# Fitting a nanobody to the helices and strands of a DUF4286 family protein

The site on this DUF4286 family protein posed a mixed chemical problem. Aromatic side chains from its helices and strands shared the surface with glutamates, amides and a polar loop, so a binder had to cover greasy rings without burying polar groups unpaired.

Target sequence: MLIARWNIDVRFGQKNNFTSAYKKWSEEVGNKVGLSQDKLRVTTGSIGVNESRFECEYTVESLEQLQKMWEDMSTMEAHQQFGKDLEPIIVSGSNRWEVFRVVDF

Starting nanobody (VHH): QLQLVESGGGLVQAGGSLRLSCTASGSRPIMGWFRQGPGKEREFVAYIFVLLGRTYYADSVKGRFTISRDNAKNTLYLQMNSLKSEDTAVYYCAARDVFPPLDAVWGKGTRVTVSS

All structures here were computed, and each mutation's effect was judged from the predicted interface, with nothing measured. Numbering is sequential along each chain and follows no antibody scheme. Each round was built on the incumbent, the best design up to that point, and compared with it.

## Round 1: D97E

D97E, in the binder's CDR3, left predicted binding essentially unchanged. Both acids hydrogen-bonded to target N95, and the longer glutamate also rested against it, apparently to no benefit. The starting design remained the incumbent.

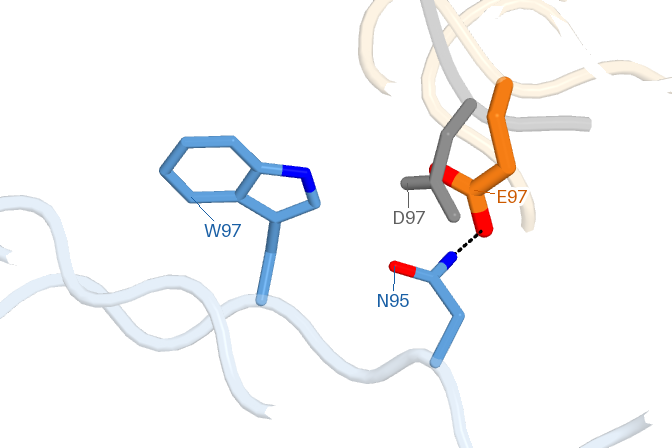
D97E with target N95 and W97, showing the old side chain in gray, the new one in orange and target residues in blue. Each close-up shows one of several predicted models, with close polar atoms joined by dashes; the text goes by what most predictions agree on, which may be fewer bonds.

## Round 2: P101G

With P101G in CDR3, computed binding went up, and the mutation was kept. Proline had lain against target helix residues H79, Q80 and G83, whereas glycine only grazed G83 and E87.

Elsewhere, binder R28 gained a hydrogen bond to the target G93 backbone, binder D97 gained one to target W6, and binder P29 reached target W97. Binder F99 lost its contacts with target Y22, M73 and W97. Removing the ring probably let the loops settle differently.

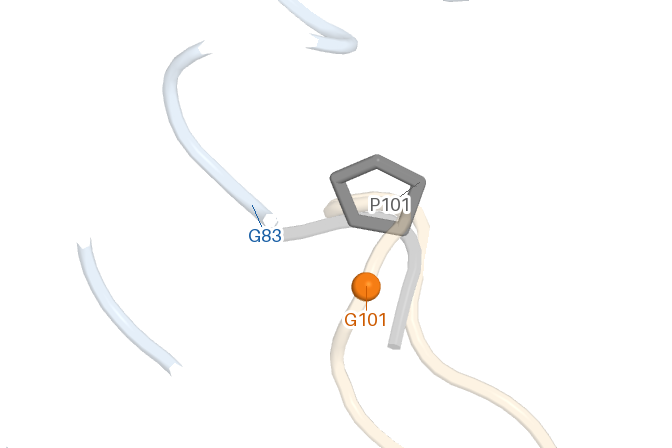
P101G beside target G83, with the old binder laid onto the new pose.

## Round 3: V98P

V98P, also in CDR3, came out behind in the prediction and was dropped. Valine had touched target W70, M73 and W97 while its backbone hydrogen-bonded to target H79. Proline retained only W70, perhaps because it restricts the backbone and has no amide hydrogen to donate.

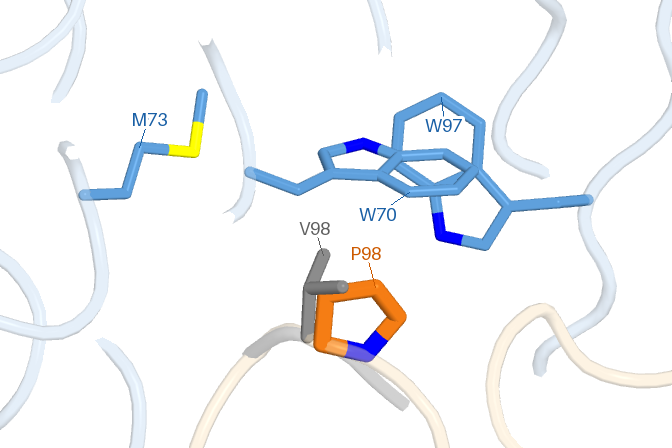
V98P with target W70, M73 and W97.

## Round 4: R28F

R28F in CDR1 was predicted to be tolerated, with no real gain, so the incumbent stayed. Phenylalanine still leaned on target N95 but gave up arginine's hydrogen bonds to the backbone of target G93 and N95. Binder F99 regained target M73, which may have offset that loss.

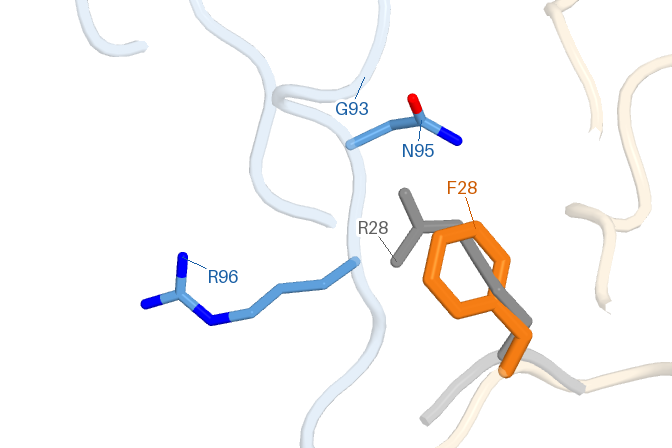
R28F with target G93, N95 and R96.

## Round 5: L52D

Predicted binding was stronger with L52D in CDR2, making this the new incumbent. Leucine had contacted target L63, E64 and Q67, with a backbone hydrogen bond to Q67. Aspartate kept only the packing against Q67 and sat near the like charge of target E71, so local chemistry did not explain the gain.

The benefit may have arisen elsewhere. Binder L2 and S27 formed main-chain hydrogen bonds with the backbones of target G93 and W97, respectively. Binder R28 traded its bond to target G93 for one to N95, while binder F49 eased off target Q67.

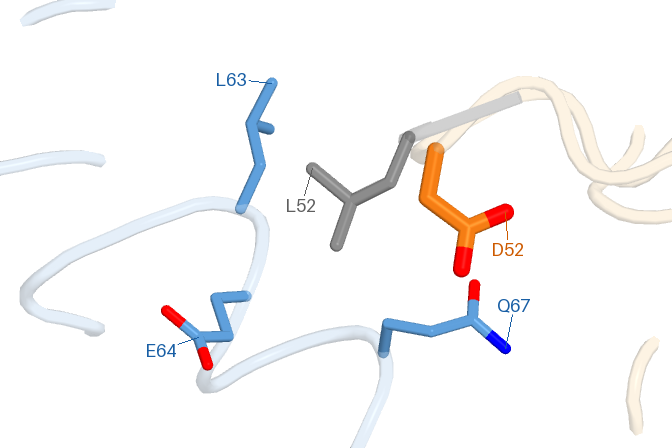
L52D with target L63, E64 and Q67.

## Round 6: G101L

G101L in CDR3 sent computed binding sharply down and was discarded. Glycine had skimmed target Q80, G83, K84 and E87, and the leucine variant could not be placed reliably. Since glycine had also beaten proline, there was probably little room beside this helix.

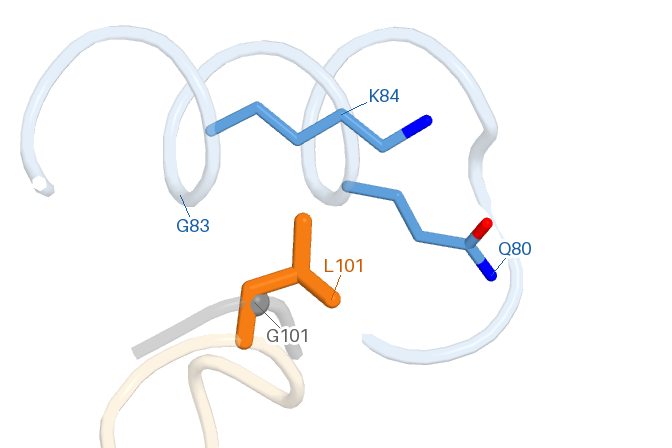
G101L with target Q80, G83 and K84.

## Round 7: L102F

L102F, the next position in CDR3, was predicted to be severely damaging. Leucine, which stayed, had nestled against target G83, L86 and E87. No dependable binding arrangement emerged for phenylalanine, whose broad, rigid ring may not have fitted that helical surface.

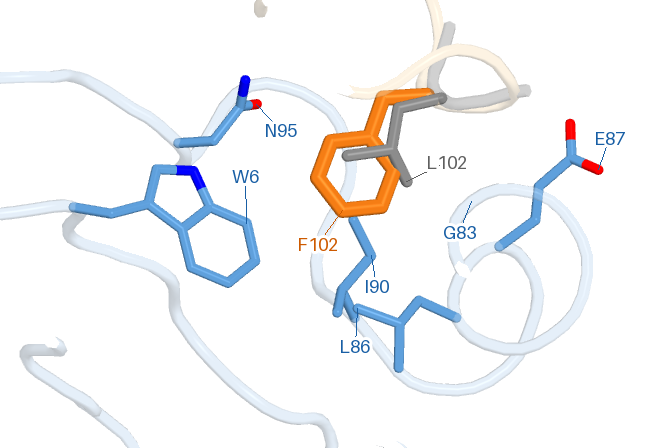
L102F with target W6, G83, L86, E87, I90 and N95.

## Round 8: P29N

P29N in CDR1 greatly reduced predicted binding and was rejected. Proline had sat against target W70 and W97, and with asparagine the binder's placement became uncertain. A polar amide was probably a poor substitute for a nonpolar ring against tryptophans.

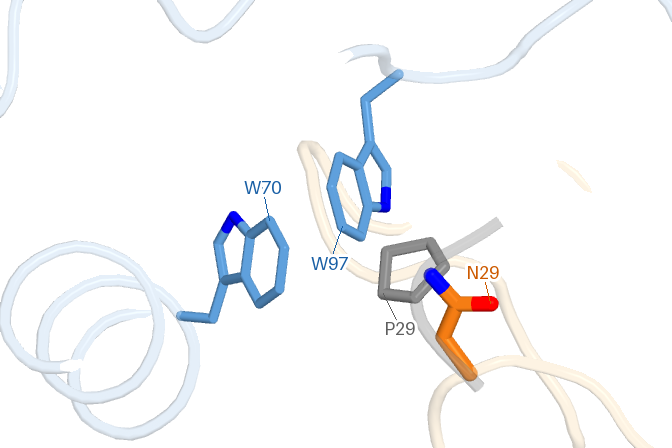
P29N with target W70 and W97.

## Round 9: R54S

R54S in CDR2 came out far behind in the prediction, so arginine stayed. It had formed a salt bridge with target E71, which a short, neutral serine cannot reproduce. The variant gave no trustworthy complex, leaving the lost charge pair as a plausible cause.

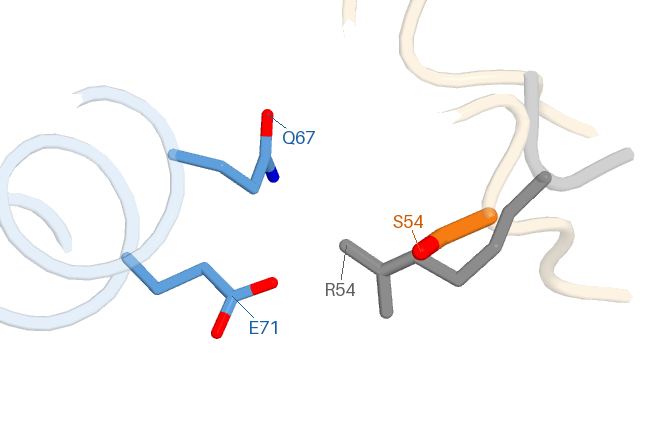
R54S with target Q67 and E71.

## Round 10: R54T

With R54T, predicted binding was much weaker, and the incumbent held. Threonine offered a methyl group more than serine but still no charge for target E71, and the docking was again unresolved. Both results suggested that this glutamate needed a positive partner.

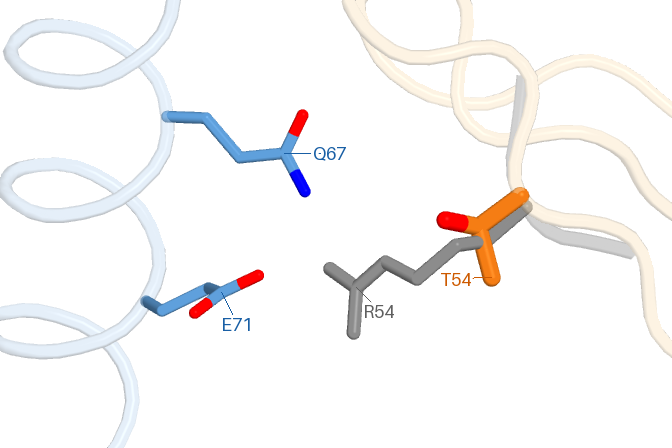
R54T with target Q67 and E71.

## Round 11: S27T and F49R

S27T in CDR1 and F49R in CDR2 together improved predicted binding, and both were carried forward. Threonine preserved serine's main-chain hydrogen bond with target W97. Where phenylalanine had only brushed target Q67, arginine lay against it and formed a salt bridge with target E71.

Binder R54 lost its own bridge to that glutamate, and binder V105 lost contact with target G93. Position 49 may have been a better place to supply the charge, but neither mutation was tried alone, so neither could take the credit.

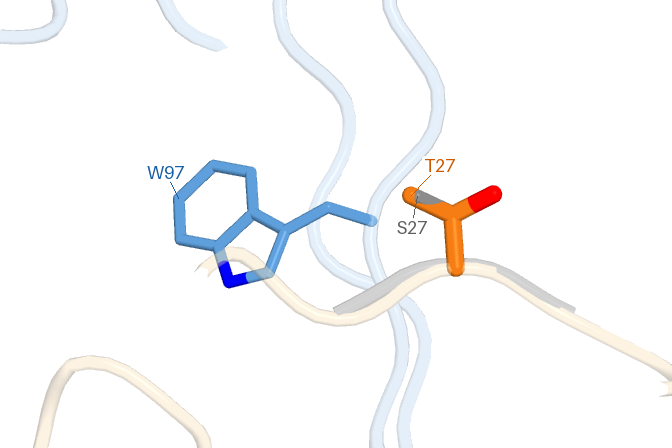
S27T with target W97.

## Round 12: T27P

Computed binding went down steeply with T27P in CDR1, and threonine was retained. The main-chain bond to target W97 disappeared, leaving proline without a lasting contact, although binder R28 recovered a bond to the target G93 backbone. Serine and threonine had both supported the pairing, so proline's missing amide hydrogen or constrained geometry was the likely problem.

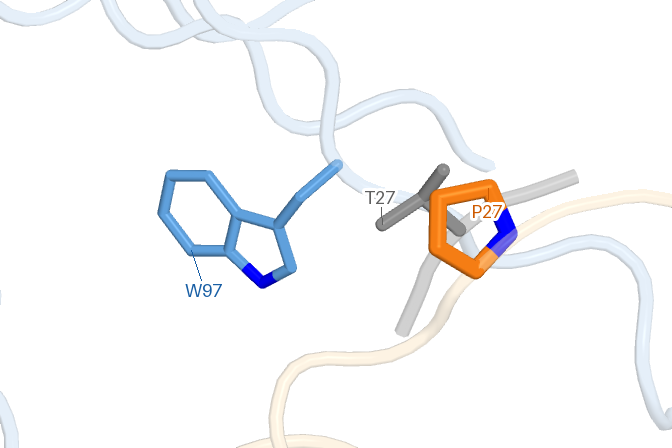
T27P with target W97.

## Round 13: F99Q

F99Q in CDR3 was predicted to be highly damaging and was set aside. Phenylalanine had sat among target W6, W25, H79 and F82, while the glutamine variant found no convincing placement. An amide would probably pay a desolvation cost in that aromatic pocket without filling it as well.

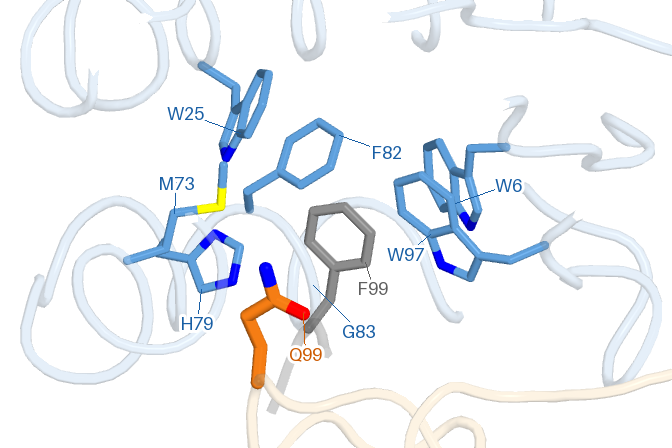
F99Q, laid onto the earlier design's pose, with target residues including W6, W25, H79 and F82.

## Round 14: D52Y

D52Y in CDR2 made predicted binding far weaker, so aspartate stayed. Tyrosine removed the like-charge pairing with target E71, contacted target L63, E64 and Q67, and hydrogen-bonded to the E64 backbone. Binder R49 lost its packing against target Q67, but that hardly explained so large a drop.

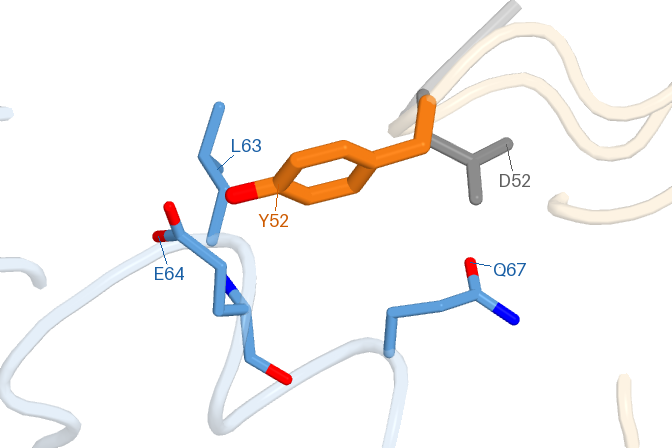
D52Y with target L63, E64 and Q67.

## Round 15: P29N

P29N, now made on the incumbent carrying T27 and R49, came out far behind in the prediction and was dropped. Proline had still been resting on target W70 and W97, and asparagine again left the complex ill defined. The intervening mutations had apparently not relaxed this CDR1 preference.

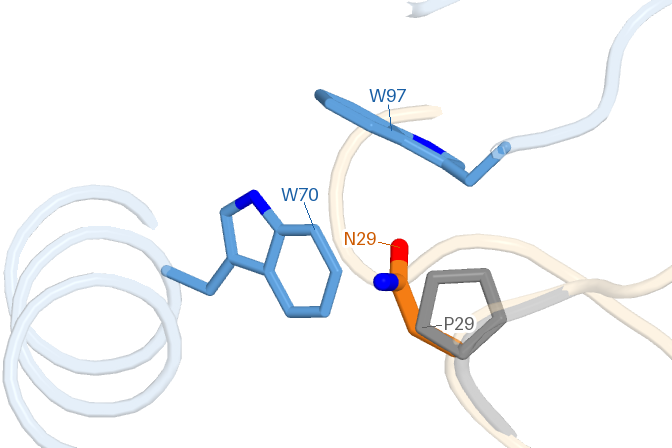
P29N, laid onto the earlier design's pose, with target W70 and W97.

## Round 16: R49Y and D52L

Combining R49Y and D52L in CDR2 heavily reduced predicted binding, and neither was kept. Tyrosine touched target Q67, W70 and E71 but lacked arginine's salt bridge. Leucine swapped aspartate's proximity to target E71 for contacts with target L63, E64 and Q67.

Binder R54 resumed its bridge to target E71, binder Y56 hydrogen-bonded to the same glutamate, and binder V98 reached target M73. However, binder L2, T27 and R28 lost hydrogen bonds to target G93, W97 and N95, respectively. Those bonds had arrived with L52D, suggesting that leucine favored helix contact at their expense, although this round did not separate the two mutations.

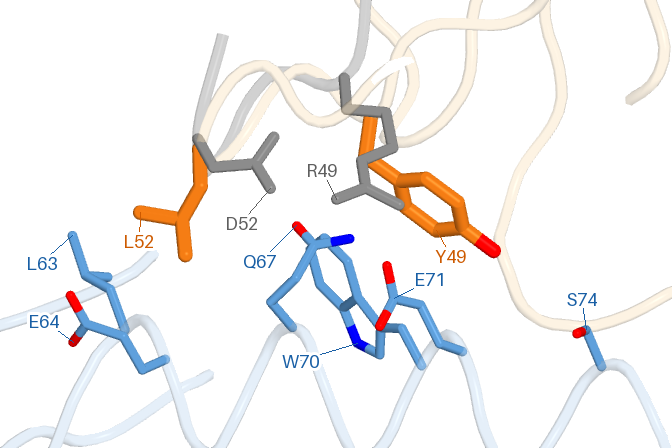
R49Y and D52L with target L63, E64, Q67, W70, E71 and S74.

## Round 17: P29V

With P29V in CDR1, computed binding went far down, and the incumbent stood. No reliable complex showed whether valine could take over proline's contacts with target W70 and W97. Since both polar and nonpolar replacements had lost, proline's shape or backbone restraint probably mattered more than hydrophobicity alone.

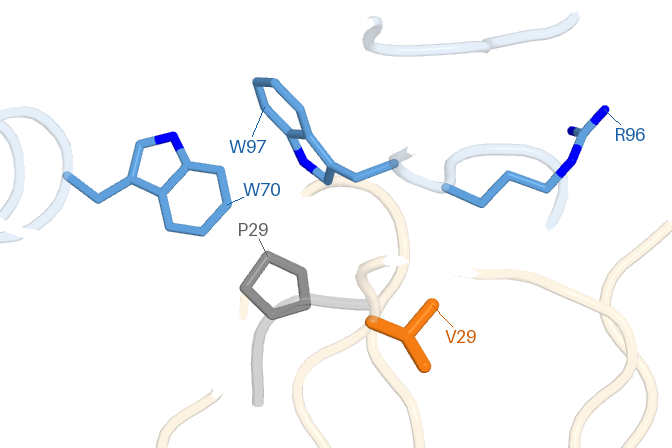
P29V, laid onto the earlier design's pose, with target W70, R96 and W97.

## The best design and what the predictions favored

The best design came from round 11 and carried S27T, F49R, L52D and P101G. Its interface was confidently modelled, and its predicted binding was far stronger than that of the starting nanobody.

Final sequence: QLQLVESGGGLVQAGGSLRLSCTASGTRPIMGWFRQGPGKEREFVAYIRVLDGRTYYADSVKGRFTISRDNAKNTLYLQMNSLKSEDTAVYYCAARDVFPGLDAVWGKGTRVTVSS

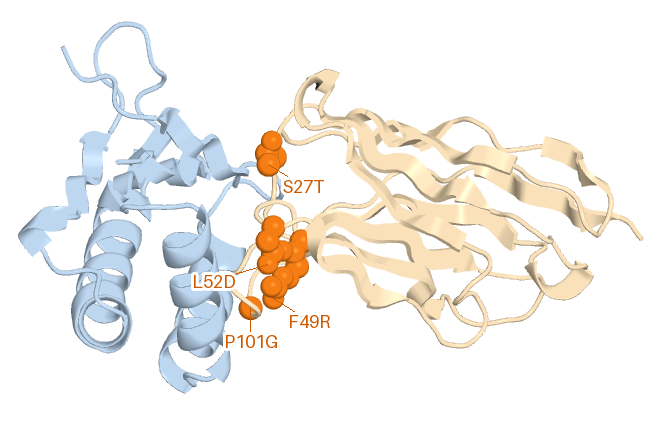
The whole final complex, with the target in pale blue, the binder in pale orange and side chains that differ from the start as orange spheres.

The predictions favored nonpolar cover for the target's aromatics: phenylalanine at binder position 99 against target W6, W25, H79 and F82, with proline at 29 and valine at 98 against target W70 and W97. Along the helix bearing target G83, they preferred glycine at binder position 101 and leucine at 102.

On the polar side, they favored backbone pairing from binder L2 and T27 to target G93 and W97, and an arginine for target E71, supplied first by binder position 54 and later by 49. Binder positions 28 and 97 made hydrogen bonds but tolerated the replacements tried.

The predictions argued against proline at binder position 27 or 98, asparagine or valine at 29, glutamine at 99, added bulk at 101 or 102, and leaving target E71 without a positive partner. At binder position 52, they preferred a small aspartate to leucine or tyrosine, even though both larger residues touched more of the target.